Q: How does an antibody grip a site that mixes greasy side chains, clustered acids and exposed backbone? The target is an antibiotic biosynthesis monooxygenase from Pseudomonadota, and the binder is an antibody Fv.

Target: MIAVIATITLREHSRDAFLQRMKQLVPLVLEEEGCIEYGPYIDIDAPAGKFDQDANSVIMIERWESEAHLQAHSVAAHMQAYRQDVACWVVSVSLRVLEQA

Starting design: VH: QVQLVQSGAEVKKPGSSVKVSCKASGGTLSRYPVSWVRQAPGQGLEWMGWILPVYDFENYAQKFQGRVIITADESSNTAYMELNSLKSEDTAVYYCAKGNYNDYSSSSSSSSRRTYIWGQGTMVTVSS VL: DIVLTQTPLSLPVSLGDQASISCRSSQSAELSDGVNYLHWYLQKPGQSPKLLIYKASNRASGVPDRFSGSGSGTDFTLKISRVEAEDLGVYFCSQLLEDYQITFGAGTKLELK

Here is the predicted structure of the unmutated complex.
């Protein structure tokens, strides 16, 4: 079992459109073999300076049964279609693949 | 075991609305979609839409677009389906259904741990 | 519009018979991940549907091994090797589409001769 944190940095004013596209993707990913958790998160409202915040980011929190399942996910055609559709909004993606400590 | 318990039967007049509830017990509403499906008397199953409660994502069948509103309340562990502008042909049993994932230990097969569960159904009768 | 065509619509059997139910889709059930998102349900009178087979061939938890599913693409089959009284009811296939829309077949009623 592995955890994944993907930090997606978006162009200004793109986050709502990006999240709208995620509504179509997330349920398909949840049906994939070995997918335990998959979904987007944004920073909570909080007083200025209390927590780090970035209005142009989305964090994916994921759990997969194995690296093999994660690899199959990465090449699935619905992931390729998603990447094509969101490319105009995405500046960068930082990916961390984690094991339980 | 997670179970889905729906609200009781309702009798409605044409032009009114109905709101059916679907409460999860034995667990929380999952990260999996909750679907609403109806069955008119003597007829087959008709999918209406789904909600992914943790993210408040929803989608509707084209036939019901504009008439159905699917929501969820995580604090009460309940999903809802509201159908507006009722007609006699909306007389049906309404079901909620969802996937469930209850064990992901070191087993290499995830398929034996997945299940799909249905509520008991809610009869909605639309008559003058 | 995606249509699932089930045949036969009614299947009279004797207990102990083999039974075979067909589901044919107007659009391939194989999504872009290579998986066939076609499921089979049994609905007994007065009950909600229960999942039997998911993703074409996988038995749901607690389903006896006399039930088997097969097929790919547009043509799928549910088989019951020896029909028991508890197997009587209406069988539905369902298909998940790429846009996460869901459709159902019209049903096949398995009933005693």
């Amino acid at each position: 079992m592995i955890a994944v944190i993907a930090t997606i940095t978006l162009r200004e004013h793109s986050r709502d459109a990006f999240l709208q596209r995620m509504k179509q993707l997330v349920p398909l990913v949840l049906e994939e073999e070995g997918c335990i958790e998959y979904g987007p998160y944004i920073d909570i409202d909080a007083p200025a300076g209390k927590f780090d915040q970035d209005a142009n980011s989305v964090i994916m929190i994921e759990r997969w049964e194995s690296e093999a399942h994660l690899q199959a996910h990465s090449v699935a055609a619905h992931m390729q279609a998603y990447r094509q559709d969101v490319a105009c909004w995405v500046v960068s993606v930082s990916l961390r693949v984690l094991e339980q400590a | 075991q997670v179970q889905l318990v729906q609200s009781g039967a309702e009798v409605k007049k044409p032009g009114s609305s109905v709101k059916v509830s679907c409460k999860a017990s034995g667990g929380t509403l999952s990260r999996y979609p909750v679907s609403w499906v109806r069955q008119a008397p003597g007829q087959g199953l008709e999918w209406m839409g789904w909600i992914l409660p943790v993210y408040d994502f929803e989608n509707y069948a084209q036939k019901f677009q504009g008439r159905v509103i699917i929501t969820a309340d995580e604090s009460s562990n309940t999903a809802y389906m509201e159908l507006n502008s009722l007609k006699s042909e909306d007389t049906a049993v309404y079901y909620c259904a969802k996937g469930n994932y209850n064990d992901y230990s070191s087993s290499s097969s995830s398929s034996s741990r997945r299940t799909y569960i249905w509520g008991q159904g809610t009869m909605v009768t639309v008559s003058s | 519009d995606i249509v699932l065509t089930q045949t036969p619509l009614s299947l009279p059997v004797s207990l102990g018979d083999q039974a075979s139910i067909s589901c044919r889709s107007s659009q391939s059930a194989e999504l872009s991940d290579g998986v066939n998102y076609l499921h089979w349900y049994l609905q007994k009178p007065g009950q909600s549907p229960k999942l039997l087979i998911y993703k074409a061939s996988n038995r749901a938890s607690g389903v006896p091994d006399r039930f088997s599913g097969s097929g790919s693409g547009t043509d799928f089959t549910l088989k019951i090797s020896r029909v028991e009284a508890e197997d009587l009811g209406v069988y539905f296939c369902s298909q998940l589409l790429e846009d996460y829309q869901i459709t159902f077949g019209a049903g096949t009623k398995l009933e005693l001769k």

A: Each feature calls for a different partner: nonpolar surface, positive charge or hydrogen bonds. Every structure and effect here is a prediction, and none rests on a binding measurement. Numbering runs sequentially along each chain, not by an antibody scheme. Residues without a heavy-chain or light-chain label belong to the target.

Q: Is light-chain p.Tyr100Met predicted to raise affinity?

A: No, computed affinity is about unchanged, so the starting design remains the running best. The CDR-L3 tyrosine rests against Pro27, Leu28 and Glu31 and hydrogen-bonds to Glu31. Methionine lacks that hydroxyl, but the variant has no reliable pose, leaving the tie unexplained.

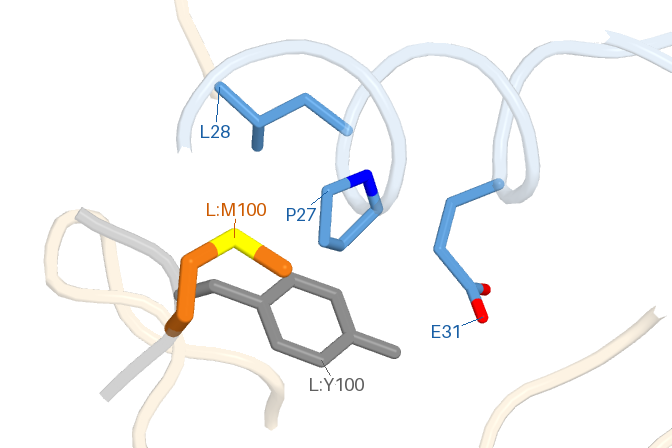
Light-chain p.Tyr100Met beside Pro27, Leu28 and Glu31, with the old side chain gray, the new orange and target residues blue. Only one of the repeated predictions is pictured each time, with dashes for its possible hydrogen bonds; only those that persist from model to model count as bonds in the text.

Q: Does heavy-chain p.Arg114Tyr make the modelled association less stable?

A: Yes, it becomes less stable. The CDR-H3 arginine hydrogen-bonds to the backbone of Leu30, Glu32 and Cys35, where a helix gives way to a loop. The variant's placement is uncertain, but one neutral hydroxyl probably cannot replace a charged group serving several carbonyls.

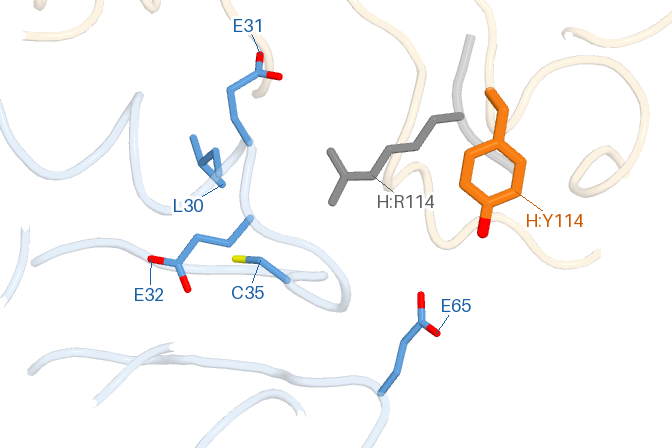
Heavy-chain p.Arg114Tyr with Leu30, Glu32 and Cys35.

Q: Is the variant combining heavy-chain p.Tyr32His and p.Trp50Phe expected to bind worse than the running best?

A: Yes, it is predicted to be worse. The CDR-H1 tyrosine touches Leu30 and bonds to the Cys35 backbone, while the CDR-H2 tryptophan covers Pro27. Smaller rings may fall short, but no dependable pose emerges, and neither edit can be blamed alone.

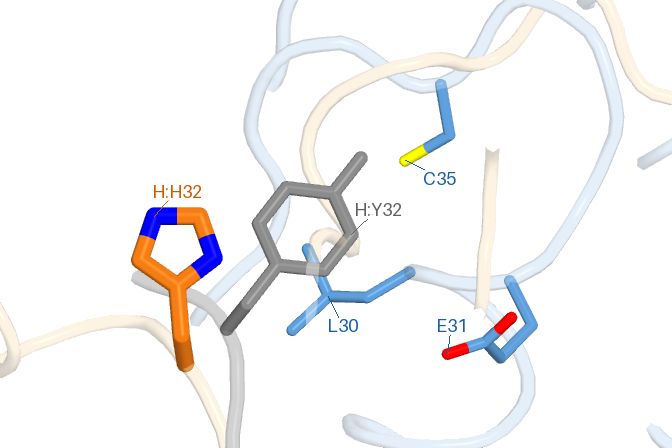
Heavy-chain p.Tyr32His, overlaid on the earlier design's pose, near Leu30, Glu31 and Cys35.

Q: After heavy-chain p.Tyr101Phe and p.Arg114Ile, is the binder predicted to attach better?

A: No, it attaches less well in the prediction. The CDR-H3 tyrosine lies against Ile36 and hydrogen-bonds to Glu65. Together the edits remove its hydroxyl and the arginine's backbone-binding group. Either loss could matter, and the pose is unresolved.

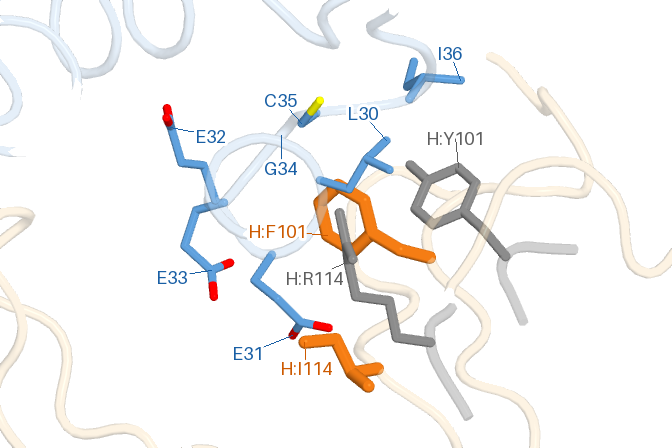
Heavy-chain p.Tyr101Phe and p.Arg114Ile, overlaid on the earlier design's pose, along Leu30 to Ile36.

Q: Should heavy-chain p.Phe57Leu count as a predicted gain of binding?

A: No, it is expected to lose binding. The CDR-H2 phenylalanine fits against Met22, Lys23, Val26 and Pro40, between a helix and a strand. Leucine may be too small for this largely nonpolar patch, though the variant cannot be placed with confidence.

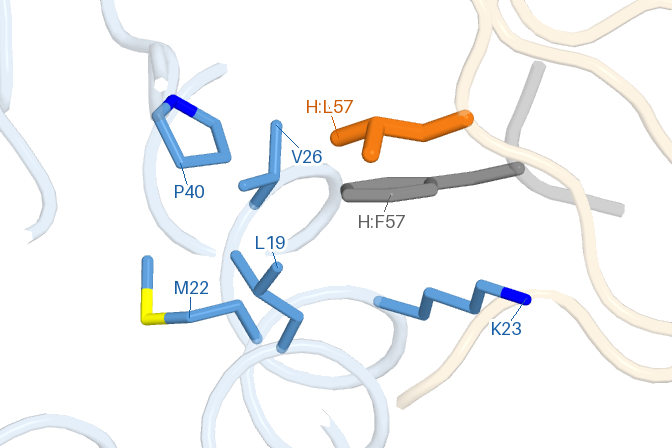
Heavy-chain p.Phe57Leu with Met22, Lys23, Val26 and Pro40.

Q: Does heavy-chain p.Phe57Trp raise computed affinity?

A: Yes, predicted affinity improves, and this becomes the running best. Tryptophan keeps Met22, Lys23 and Val26, though not Pro40. Heavy-chain Tyr55 gains a hydrogen bond to the Pro40 backbone, and heavy-chain Asp103 a salt bridge to Arg63. Heavy-chain Arg31 loses its bridge to Glu37, and heavy-chain Leu52 its contact with Val26. Taken with leucine, this suggests the patch prefers a broad ring.

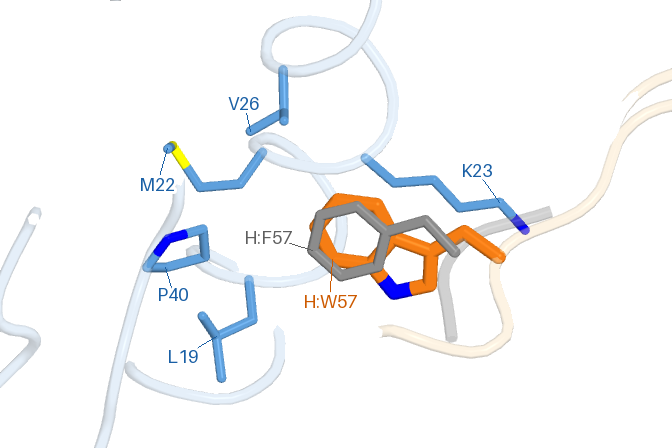
Heavy-chain p.Phe57Trp with Met22, Lys23, Val26 and Pro40.

Q: Is light-chain p.Glu98Phe expected to destabilize the association?

A: No, modelled stability is about the same, and the edit is set aside. The CDR-L3 glutamate only grazes Leu28 and His78; phenylalanine brushes those and Ala77. Contacts shift elsewhere, including loss of the Arg63 bridge, but this position seems too peripheral to bury a ring.

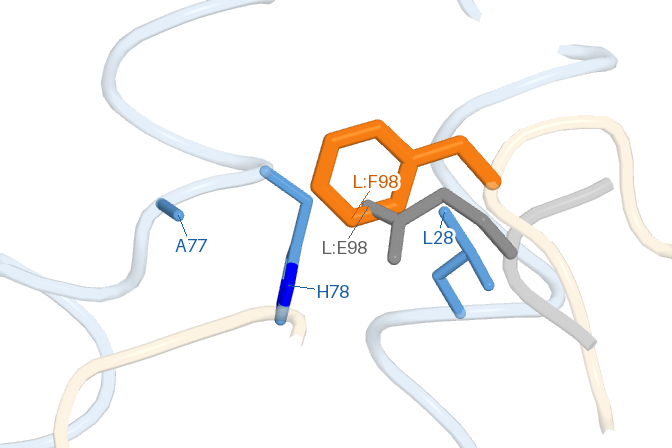
Light-chain p.Glu98Phe near Leu28, Ala77 and His78.

Q: Is the light-chain p.Ser32Trp variant a worse predicted binder than the running best?

A: No, it is computed to be equivalent and is not kept. The CDR-L1 serine touches Ala77 and bonds to the backbone of Ala77 and His78. Tryptophan contacts both residues and Leu28 and bonds to His78, while light-chain Asp33 loses touch with His78. Added packing may merely offset the lost backbone bonds.

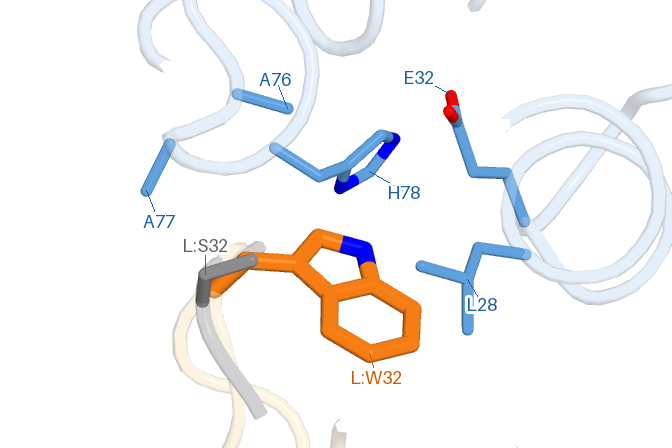
Light-chain p.Ser32Trp with Leu28, Ala77 and His78.

Q: With heavy-chain p.Leu52Thr, does the modelled binder attach better?

A: No, it is predicted to attach far less well. The CDR-H2 leucine rests on Leu30. Shorter, more polar threonine plausibly leaves that greasy spot uncovered, but there is no trustworthy pose, and this modest contact hardly explains so large a drop.

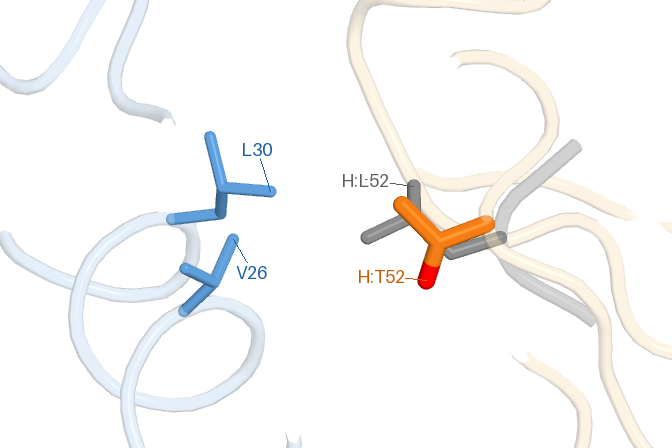
Heavy-chain p.Leu52Thr beside Val26 and Leu30.

Q: Should heavy-chain p.Tyr32Arg be considered a predicted gain of binding?

A: Yes, it gains computed binding and joins the running best. Tyrosine leans on Leu30 and bonds to the backbone of Cys35 and Ile36. Arginine gives up the packing, keeps those bonds and adds the Leu30 backbone. Its multiple donors probably suit these carbonyls, in an acidic neighbourhood.

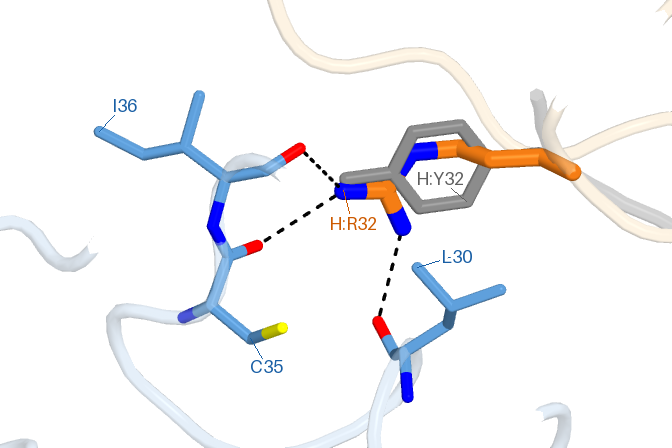
Heavy-chain p.Tyr32Arg with Leu30, Cys35 and Ile36.

Q: Is heavy-chain p.Tyr101Arg a gain in predicted affinity?

A: No, it reduces computed affinity. Tyrosine touches Ile36 and Glu65 and hydrogen-bonds to the latter. Arginine forms a salt bridge with Glu65 and reaches the Cys35 backbone, but abandons Ile36. The Arg63 bridge also goes, as does the bond from heavy-chain Arg114 to Leu30. Another cation may crowd this region while sacrificing useful packing.

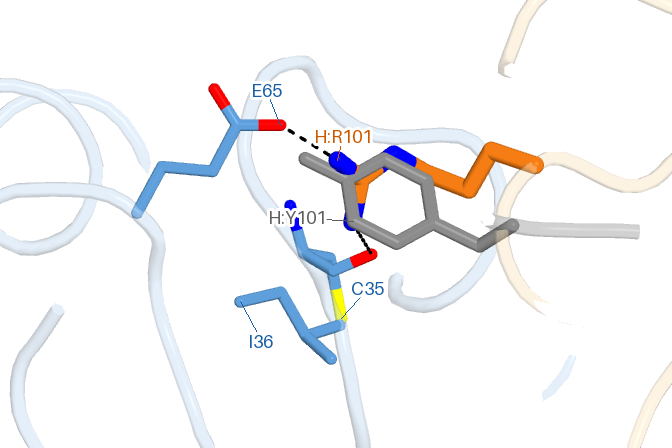
Heavy-chain p.Tyr101Arg with Cys35, Ile36 and Glu65.

Q: Do heavy-chain p.Leu52Trp and p.Tyr55Thr together make the modelled association less stable?

A: Yes, far less stable. The leucine now only skims Val26 and Leu30, while the CDR-H2 tyrosine lies over Gly39 and Pro40 and bonds to the Pro40 backbone. Tryptophan may not fit and threonine may not reach; the pose is uncertain and the effects are inseparable.

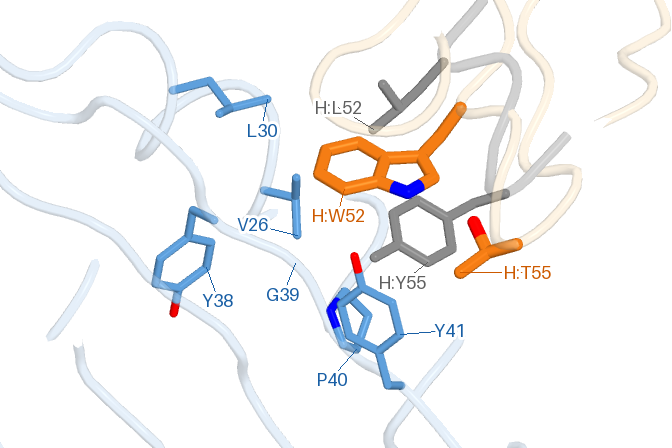
Heavy-chain p.Leu52Trp and p.Tyr55Thr with Val26, Leu30, Gly39 and Pro40.

Q: Is the heavy-chain p.Gly99Asn variant expected to bind worse than the running best?

A: No, it is predicted to be better and is carried forward. This CDR-H3 glycine makes no lasting contact, whereas asparagine hydrogen-bonds to Glu31. A compact amide apparently supplies another donor to that carboxylate at little cost.

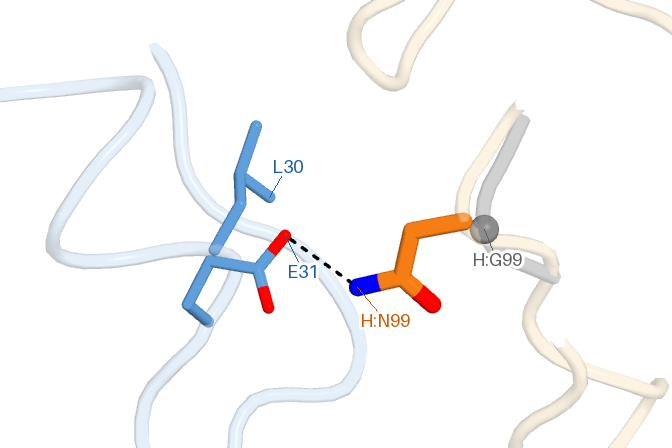
Heavy-chain p.Gly99Asn near Leu30 and Glu31.

Q: After heavy-chain p.Tyr55Phe, is attachment predicted to improve?

A: No, the modelled binder attaches less well. Phenylalanine still covers Gly39 and Pro40 and adds Tyr41, but cannot hydrogen-bond to the Pro40 backbone. Heavy-chain Arg114 and light-chain Ser32 also lose backbone bonds, to Cys35 and His78 respectively, although the Glu37 bridge returns. The hydroxyl seems to help seat the binder.

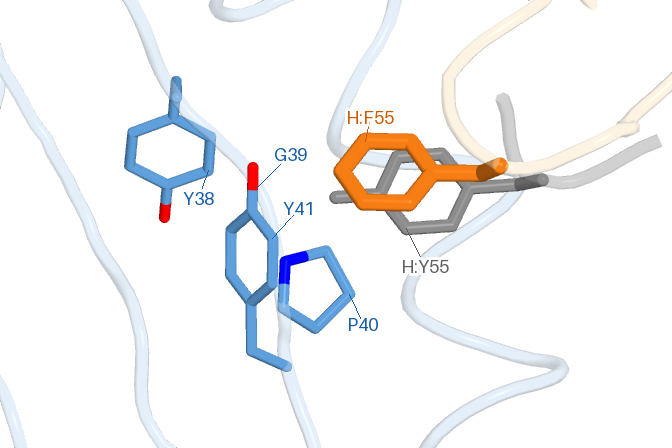
Heavy-chain p.Tyr55Phe with Gly39, Pro40 and Tyr41.

Q: Should heavy-chain p.Arg114Lys count as a computed gain of binding?

A: No, the predicted effect is neutral, and arginine stays. Here arginine bonds to the backbone of Glu32 and Cys35, and lysine to that of Leu30, Glu31 and Glu32. Set against the tyrosine and isoleucine variants, this suggests that a flexible, positively charged donor is what counts.

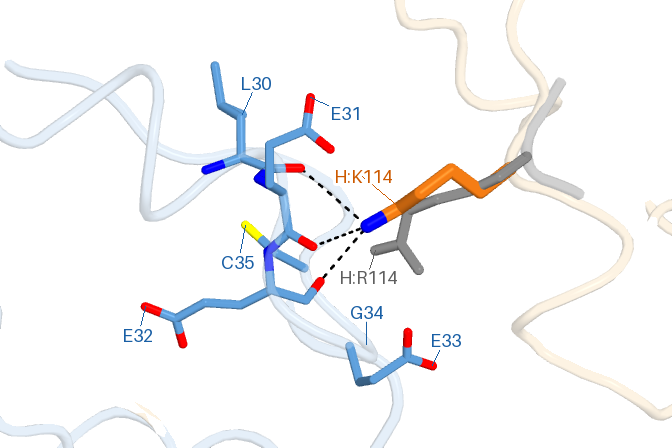
Heavy-chain p.Arg114Lys along Leu30 to Cys35.

Q: Do heavy-chain p.Asp103Glu and light-chain p.Asp99Ser together raise predicted affinity?

A: Yes, computed affinity improves, and both are kept. Neither aspartate holds a steady contact in the running best. The CDR-H3 glutamate forms a salt bridge with Arg63, perhaps through its longer reach. The CDR-L3 serine makes no stable contact but removes a negative charge from a binder facing an acidic site. Neither edit is isolated, so credit belongs to the pair.

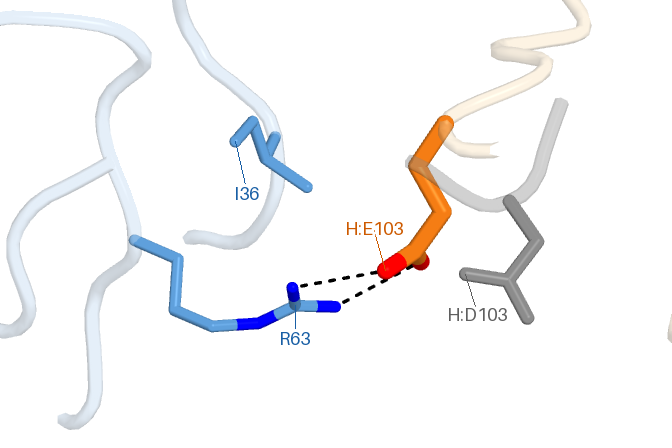
Heavy-chain p.Asp103Glu with Ile36 and Arg63.

Q: Which design is best overall?

A: That last variant, which carries heavy-chain p.Tyr32Arg, p.Phe57Trp, p.Gly99Asn and p.Asp103Glu with light-chain p.Asp99Ser. It is predicted to bind far better than the start, and its interface is modelled with confidence.

Final design: VH: QVQLVQSGAEVKKPGSSVKVSCKASGGTLSRRPVSWVRQAPGQGLEWMGWILPVYDWENYAQKFQGRVIITADESSNTAYMELNSLKSEDTAVYYCAKNNYNEYSSSSSSSSRRTYIWGQGTMVTVSS VL: DIVLTQTPLSLPVSLGDQASISCRSSQSAELSDGVNYLHWYLQKPGQSPKLLIYKASNRASGVPDRFSGSGSGTDFTLKISRVEAEDLGVYFCSQLLESYQITFGAGTKLELK

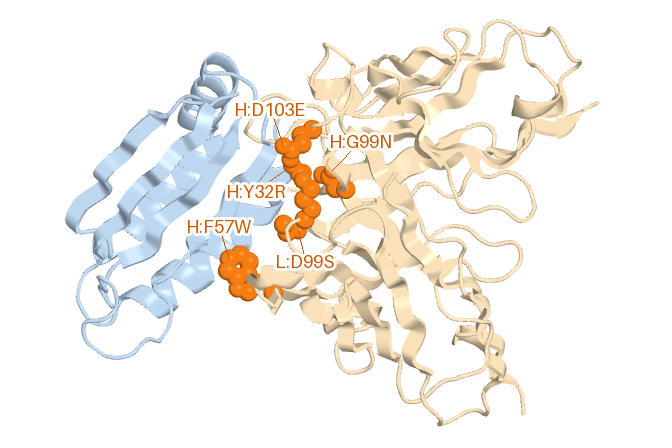
The whole final complex, with the target pale blue, the binder pale orange and side chains that differ from the start as orange spheres.

Q: What does this target want from a binder?

A: The predictions favor nonpolar cover from Met22 to Leu30: heavy-chain Trp57 against Met22, Lys23 and Val26, heavy-chain Trp50 on Pro27, and heavy-chain Leu52 on Leu30. They favor cationic donors for the backbone from Leu30 to Ile36, with arginine at heavy-chain 32 and arginine or lysine at heavy-chain 114. Tyrosines at heavy-chain 55 and 101 combine packing with hydrogen bonds, to Pro40 and Glu65 respectively.

Glu31 takes hydrogen bonds from heavy-chain Asn99, heavy-chain Tyr116 and light-chain Tyr100, although methionine at the last fares about the same. Salt bridges pair heavy-chain Glu103 with Arg63, heavy-chain Arg113 with Glu65, and light-chain Lys55 with Glu33.

The predictions argue against shrinking heavy-chain 52 or 57, removing the hydroxyl at heavy-chain 55, neutralizing heavy-chain 114, or putting arginine at heavy-chain 101. Large rings at light-chain 32 or 98 bring no clear computed benefit.